# Reading a nanobody interface with a cyclophilin-like protein

The binder covers a surface made mostly of β-strands, bordered by a short helix and an acidic loop, on a cyclophilin-like domain-containing protein from Bacteroidota. All structures and binding outcomes here come from prediction rather than experiment.

Target sequence: MKIRIQQNKVRYRLSKSDVAQLAAEGYLEEKTTFPQGQLTYALQSLPDTDSLSASFENQQITIYIPESFAKTWPDNNVVGTDFHMPLNAGDSLYILVEKDFKCLDNDAEDQSDNYENPNQTC

Starting nanobody sequence: DVQLVESGGGVVQPGGSLRLSCVASGYTGRFALMGWYRQAPGKEREKVAHITGNGYAQYADSAKGRFTISRDESKNTVYLQMNSLRPEDTAAYYCRAVAYRGTDDYWGQGTLVTVSS

Here is the predicted structure of the unmutated complex.
């Protein structure tokens, strides 16, 4: 699972294995180790929810995703889901969770577990 | 074993207030979600309110403005403050908890709330 943070935008990209794990186990995480501790970013499914939300607590970013979306996602063609989470003073956090697609112009990483990209480029 | 125990139910007049409590035991972490559900006789169970592990609360339309959910992380306890109670709020109220880092889903045995004159 990959993370991209830019301004007030958080984006997760999930491989086939990541999407399958989310559906089966309801949780996945990635850790980055620093000398002083670990940064974790995680994805947690929740029942009876209808939108994405995010938290940052104890050196961990967690995105919460509706279980109804997560459970069917391995078996459908839906690219992903997004939400503008309200913050104070009219600000928002944009949250995007999507399938990670193969890119022909990216030779620097292993893409064997990524989804086939109908456009072939990113 | 994870156990959820509800308390604070009872009989109250319309317009009255009750505070429900749910204490979780046998769990060594934080829950990703804790919430309150209710079931009136002959009806399906419905969400009343939930609170996520980061403190984000959501309410059913029937509860907005009257009910407040809150949580005490240090005790794995969730509360439902119910104000301006109506006869249609009469139900069994169930506590729910969803495990962090998994799909494990726990339910309490329920506490009865009766609103009648």
């Amino acid at each position: 699972m990959k993370i991209r943070i830019q301004q007030n935008k958080v984006r997760y990209r999930l491989s086939k294995s990541d999407v399958a794990q989310l559906a089966a186990e309801g949780y996945l995480e990635e850790k980055t180790t620093f000398p002083q501790g670990q940064l974790t970013y995680a994805l947690q499914s929740l029942p009876d929810t209808d939108s994405l939300s995010a938290s940052f607590e104890n050196q961990q970013i967690t995105i919460y995703i509706p279980e109804s979306f997560a459970k069917t996602w391995p078996d459908n063609n839906v690219v992903g889901t997004d939400f503008h989470m309200p913050l104070n003073a009219g600000d928002s956090l944009y949250i995007l969770v999507e399938k990670d697609f193969k890119c022909l112009d990216n030779d620097a990483e292993d893409q064997s577990d990524n989804y086939e990209n109908p456009n072939q480029t990113c | 074993d994870v156990q959820l125990v509800e308390s604070g139910g009872g009989v109250v007049q319309p317009g009255g207030s009750l505070r429900l409590s749910c204490v979780a035991s046998g769990y060594t972490g934080r829950f990703a979600l804790m919430g309150w559900y209710r079931q009136a006789p002959g009806k399906e169970r419905e969400k009343v309110a939930h609170i996520t592990g980061n403190g984000y609360a959501q309410y059913a339309d029937s509860a907005k403005g009257r009910f407040t959910i809150s949580r005490d992380e240090s005790k794995n306890t969730v509360y439902l403050q119910m104000n301006s109670l109506r006869p249609e709020d009469t139900a069994a109220y169930y506590c729910r908890a969803v495990a962090y880092r998994g799909t494990d889903d726990y339910w309490g045995q329920g506490t009865l709330v009766t609103v009648s004159s």

Numbering runs sequentially along each chain, without an antibody scheme. Initially, the binder's CDR1 meets target Gln44, Leu46 and Glu57, its CDR2 touches target Ala54 and Ser55, and its framework reaches target Asp48. CDR3 lies across target Tyr27 and Gln44. Every substitution is made in the binder, on the running best.

## Round 1: G102L

Problem: True or false: relative to the starting design, G102L is predicted to favor binding.

Solution: False; it strongly disfavors predicted binding. Gly102 in CDR3 hydrogen bonds through its backbone to target Gln44, and with leucine the binder has no reliable placement. The loop may need glycine's small size or flexibility.

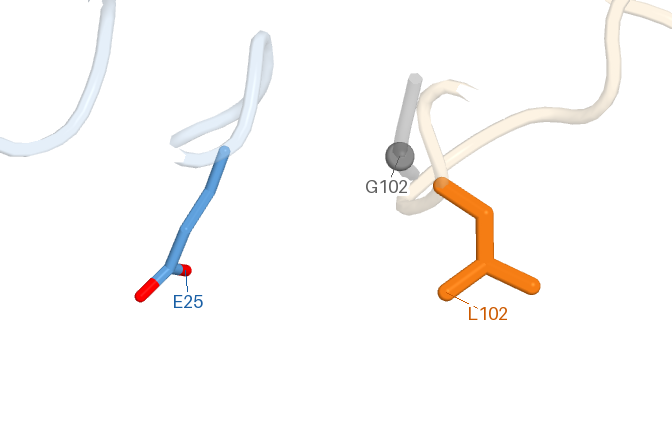
G102L near target Glu25, with the old residue gray, the new one orange and the target blue. In every panel, a dashed line is a polar contact in that particular model; some don't hold up in repeat predictions, and the text doesn't count them.

## Round 2: L33I

Problem: What consequence does L33I have for predicted binding?

Solution: It becomes much weaker in the model. Leu33 in CDR1 rests against target Leu46, whereas the isoleucine variant yields no convincing complex. The two side chains are equal in size, so branching near the backbone may be the difficulty.

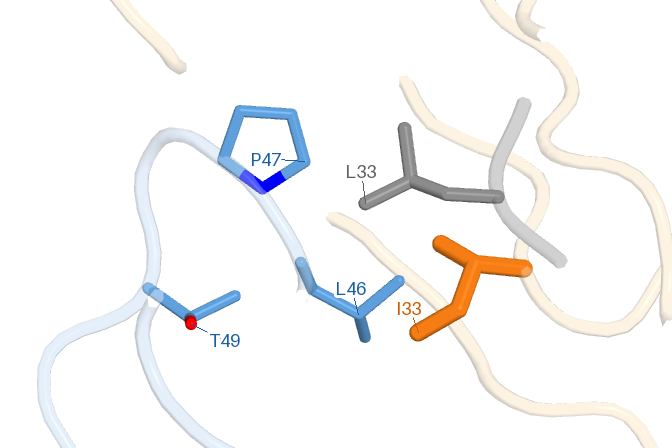
L33I beside target Leu46, Pro47 and Thr49.

## Round 3: L33K+Q58L

Problem: Would you expect L33K+Q58L to loosen the binder's hold?

Solution: Yes, the predicted hold loosens greatly, leaving the binder's position uncertain. Lysine brings a charge toward nonpolar target Leu46, a plausible cost. Binder Gln58 only grazes target Asp50 and Ser51 beforehand, but its replacement could also contribute.

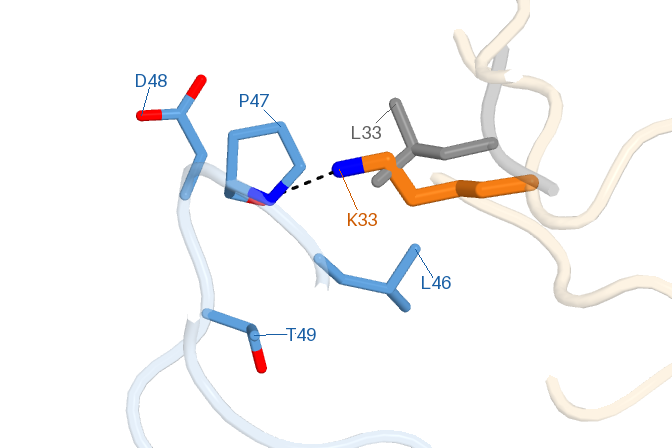
L33K beside target Leu46, Pro47 and Asp48.

## Round 4: L33A+T103R

Problem: True or false: relative to the running best, L33A+T103R would favor binding.

Solution: True; predicted binding improves, and the pair is carried forward. Binder Ala33 still touches target Leu46. In CDR3, Thr103 only brushes target Glu25 and Gly26, while the longer arginine lies against both and hydrogen bonds to the target's Ala23 backbone, despite the like charge of nearby target Lys71. That reach may help, although neither substitution is tested alone.

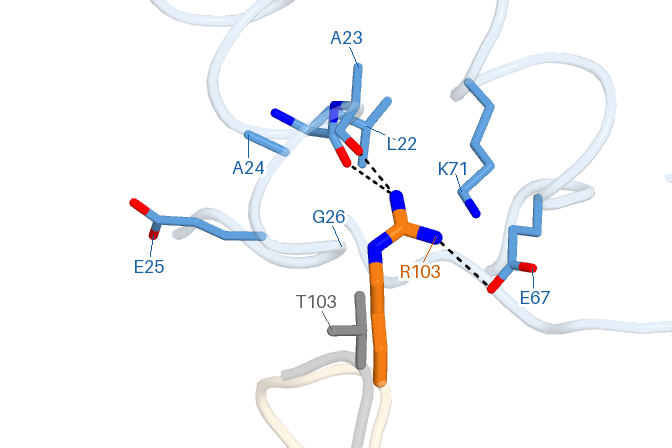
T103R among target Ala23, Glu25, Gly26, Glu67 and Lys71.

## Round 5: R101F+G102D

Problem: How does R101F+G102D affect binding?

Solution: Predicted binding becomes far weaker, with no dependable pose. Binder Arg101 lies against target Tyr27 and forms a salt bridge with target Glu29, and both original backbones bond to target Gln44. Either replacement could upset this turn.

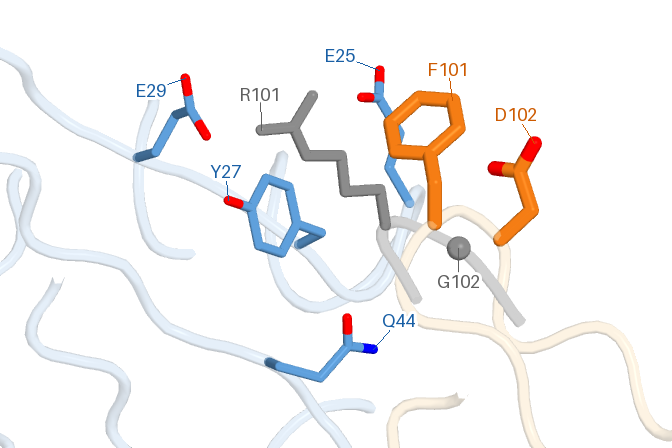
R101F+G102D laid onto the earlier design's pose, near target Tyr27, Glu29 and Gln44.

## Round 6: Q58E

Problem: Would you expect Q58E to loosen the hold?

Solution: No, the predicted hold is about the same, and glutamine stays. This CDR2 position trades a hydrogen bond to target Ser51 for one to target Thr49, apparently an even exchange.

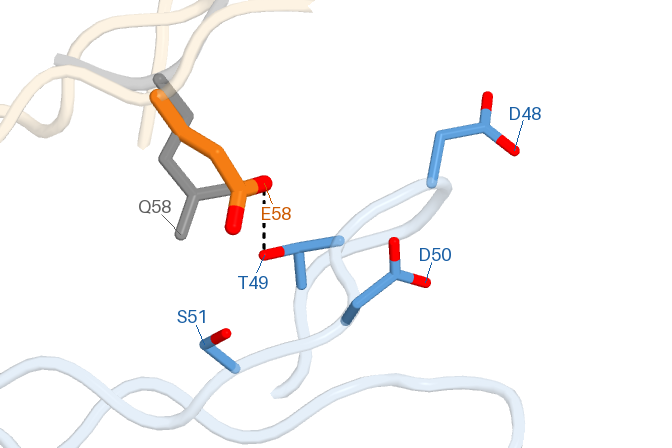
Q58E beside target Thr49, Asp50 and Ser51.

## Round 7: R101Q+G102F

Problem: True or false: R101Q+G102F would favor binding.

Solution: False; predicted binding falls steeply, and no clear docking emerges. Glutamine cannot reproduce the salt bridge to target Glu29, and phenylalanine may crowd the backbone that meets target Gln44. Their effects cannot be separated.

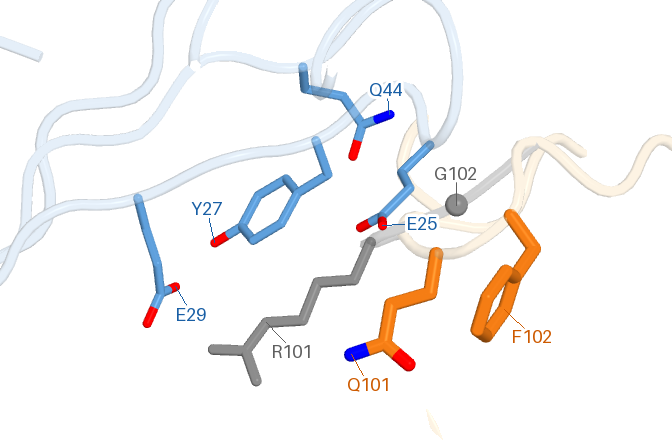
R101Q+G102F near target Tyr27, Glu29 and Gln44.

## Round 8: R101S

Problem: What consequence does R101S have for binding?

Solution: Computed binding becomes much weaker, and the binder cannot be placed with confidence. Serine is presumably too short to replace arginine against target Tyr27 and Glu29, but without a pose, those contacts cannot be identified as the cause.

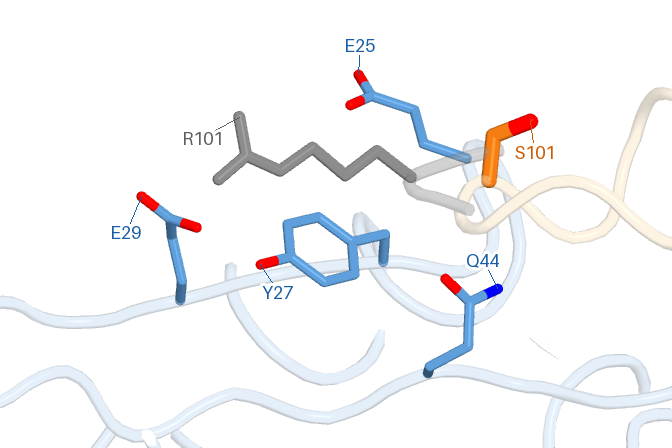
R101S laid onto the earlier design's pose, beside target Tyr27, Glu29 and Gln44.

## Round 9: A99G+G102L

Problem: Would you expect A99G+G102L to loosen the hold?

Solution: Yes, the modelled hold loosens sharply, with no settled pose. Binder Ala99 makes only glancing contact with target Gln44. A glycine there does not rescue leucine at 102, which is already damaging alone.

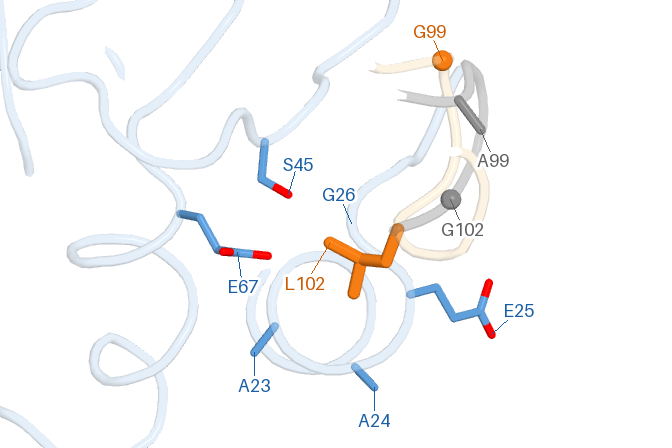
A99G+G102L near target Ala24, Glu25, Gly26 and Ser45.

## Round 10: R101G

Problem: True or false: relative to the running best, R101G would favor binding.

Solution: True; predicted binding improves, and Gly101 is kept. It gives up target Tyr27 and Glu29 but retains the backbone bond to target Gln44. Binder Arg30 meanwhile swaps its salt bridge with target Glu57 for a hydrogen bond to target Gln60. The side-chain contacts at 101 are thus dispensable. Since serine fares so badly, glycine may allow a particularly suitable backbone shape.

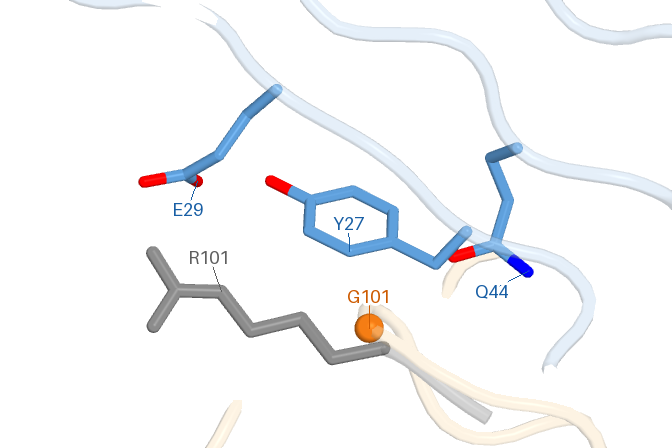
R101G beside target Tyr27, Glu29 and Gln44.

## Round 11: T52I

Problem: What does T52I do to binding?

Solution: Predicted binding becomes stronger, and Ile52 joins the running best. Thr52 in CDR2 hardly reaches target Leu46, while isoleucine packs against it, probably a better nonpolar match. Binder Arg30 regains target Glu57, although binder Ala33, Tyr56 and Gln58 lose contacts with target Leu46, Ser53 and Thr49, respectively.

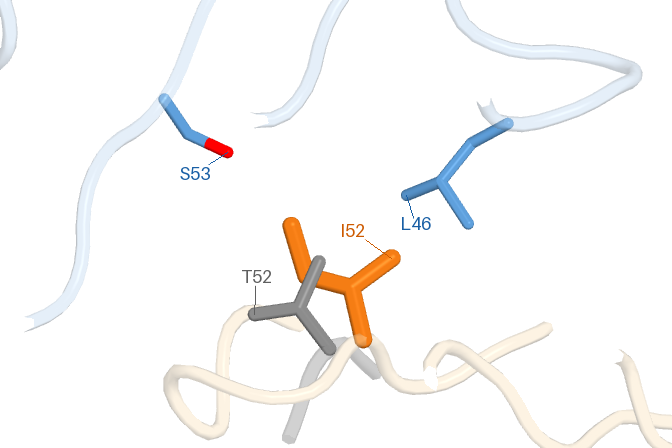
T52I beside target Leu46 and Ser53.

## Round 12: Y100H+R103I

Problem: Would you expect Y100H+R103I to loosen the hold?

Solution: Yes, the predicted hold loosens. Binder His100 still meets target Tyr27 but lacks tyrosine's wider packing and its hydrogen bonds to target Gln60 and Thr62. Binder Ile103 loses arginine's bond to target Ala23 and the salt bridge it now makes with target Glu67. Either set of losses could outweigh the packing gained elsewhere.

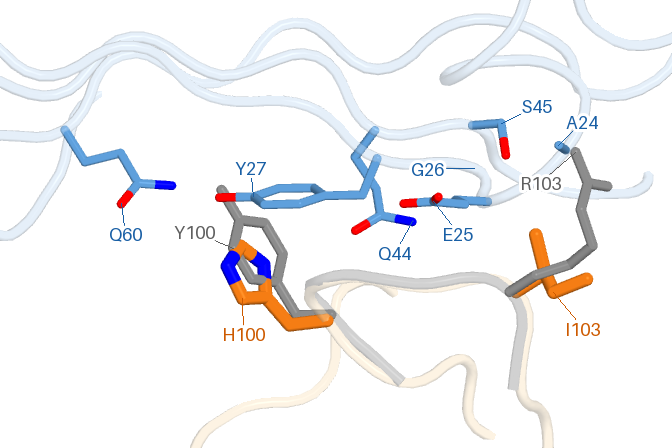
Y100H+R103I near target Glu25, Tyr27, Gln44 and Gln60.

## Round 13: G101L

Problem: True or false: G101L would favor binding.

Solution: False; it heavily disfavors computed binding. Leucine reaches target Tyr27 but loses the backbone bond to target Gln44, and binder Asn54 loses its bond to target Ala54. Backbone fit again seems to matter more here than added packing.

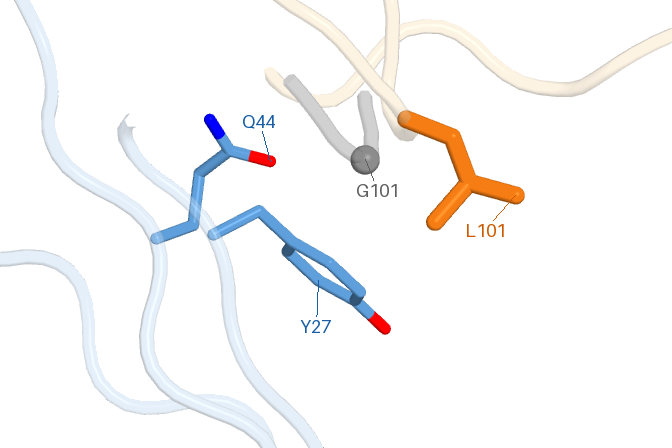
G101L beside target Tyr27 and Gln44.

## Round 14: A33L+N54P

Problem: What consequence does A33L+N54P have for binding?

Solution: Modelled binding becomes stronger, and both are kept. The restored binder Leu33 presses against target Leu46, which alanine now scarcely touches. In CDR2, Pro54 gives up a hydrogen bond to the target's Ala54 backbone but covers target Glu57 as well as Ser55. Binder Ile52 and Tyr56 gain packing on target Tyr64 and Ser53, respectively. Better packing may offset binder Glu73 approaching the like-charged target Glu57, though neither substitution can take sole credit.

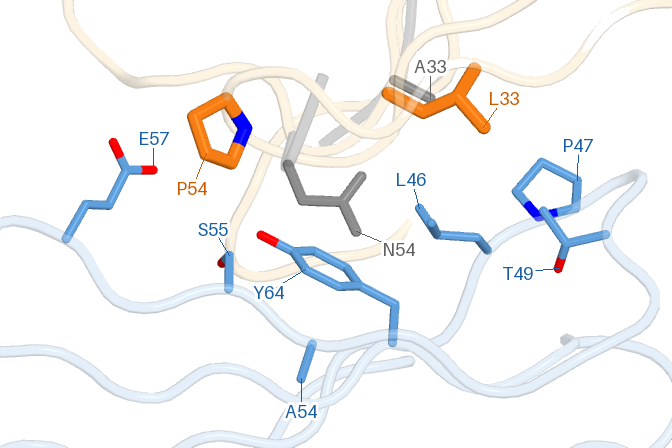
A33L+N54P near target Leu46, Ser55, Glu57 and Tyr64.

## Round 15: Q58E

Problem: Would you expect Q58E to loosen the hold of this running best?

Solution: No, the predicted hold is essentially unchanged, so glutamine remains. Glutamate hydrogen bonds to target Ser51 and the backbone of target Asp50, which glutamine only skims. Repulsion from that aspartate may cancel the benefit.

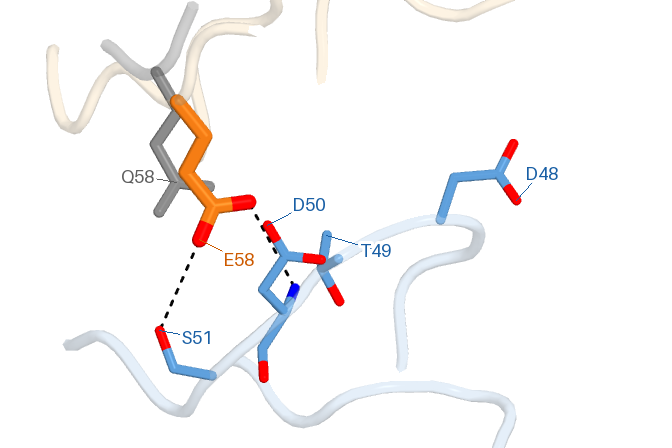
Q58E beside target Asp48, Thr49, Asp50 and Ser51.

## Round 16: A57T

Problem: True or false: A57T would favor binding.

Solution: False; predicted binding is about the same, and alanine stays. Neither residue at this CDR2 position makes lasting contact with the target, and new packing of binder His50 against target Asp48 brings no evident gain.

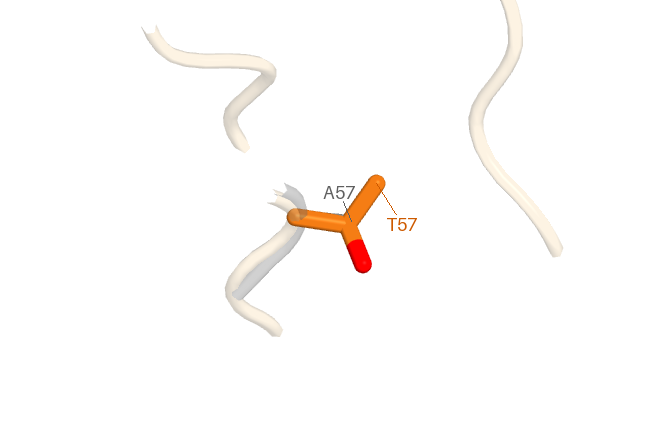
A57T, with no target residue close enough to be drawn.

## Round 17: G102Y

Problem: How does G102Y affect binding?

Solution: Predicted binding becomes weaker. Tyrosine loses the backbone bond to target Gln44 and makes little contact in return. Binder Tyr100 also trades contacts with target Tyr27 and Gln60 for target Tyr64, suggesting that the added bulk shifts CDR3.

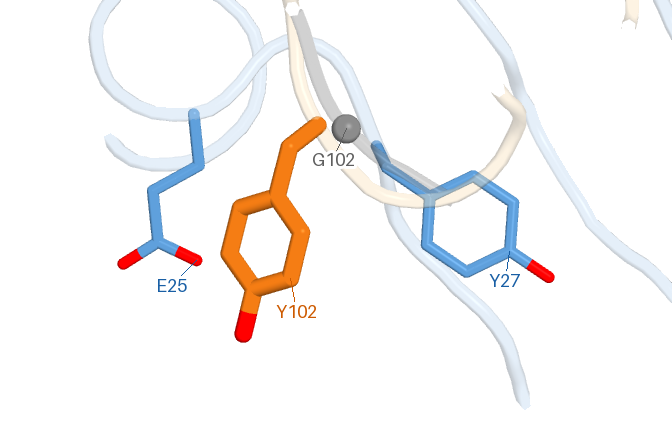
G102Y near target Glu25 and Tyr27.

## What this target wants from a binder

The overall best design comes from round 14 and carries T52I+N54P+R101G+T103R, with Leu33 restored. It is predicted to bind far better than the start, through a confidently modelled interface.

Final sequence: DVQLVESGGGVVQPGGSLRLSCVASGYTGRFALMGWYRQAPGKEREKVAHIIGPGYAQYADSAKGRFTISRDESKNTVYLQMNSLRPEDTAAYYCRAVAYGGRDDYWGQGTLVTVSS

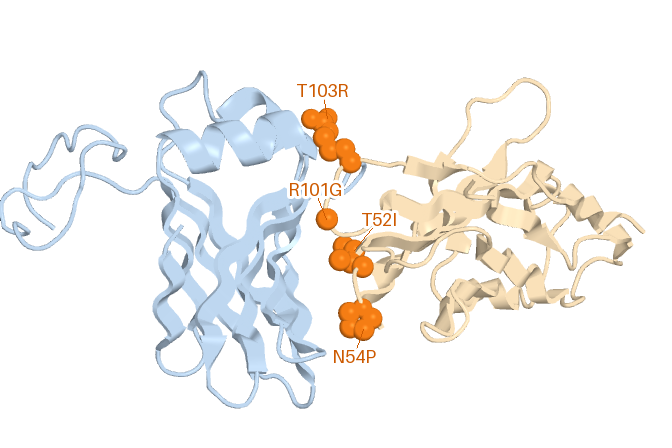
The final complex, with the target pale blue, the binder pale orange and side chains that differ from the start as orange spheres.

In CDR3, the predictions favor glycines at 101 and 102, whose backbones bond to target Gln44. Larger side chains flank them: binder Tyr100 packs against target Tyr27 and bonds to target Gln60 and Thr62, while binder Arg103 reaches target Ala23 and Glu67. Support for these two comes from their contacts and from paired substitutions.

Around target Leu46, the predictions favor nonpolar packing from binder Leu33 and Ile52, with binder Pro54 nearby on target Ser55 and Glu57. Binder Tyr37, Lys47 and Arg96 hold target Asp48, and binder Arg30 pairs with target Glu57, although these four are never varied.

The predictions argue against replacing binder Gly102, placing serine or leucine at 101, or using isoleucine, and possibly lysine, at 33. Threonine at 57 and glutamate at 58 offer no predicted advantage.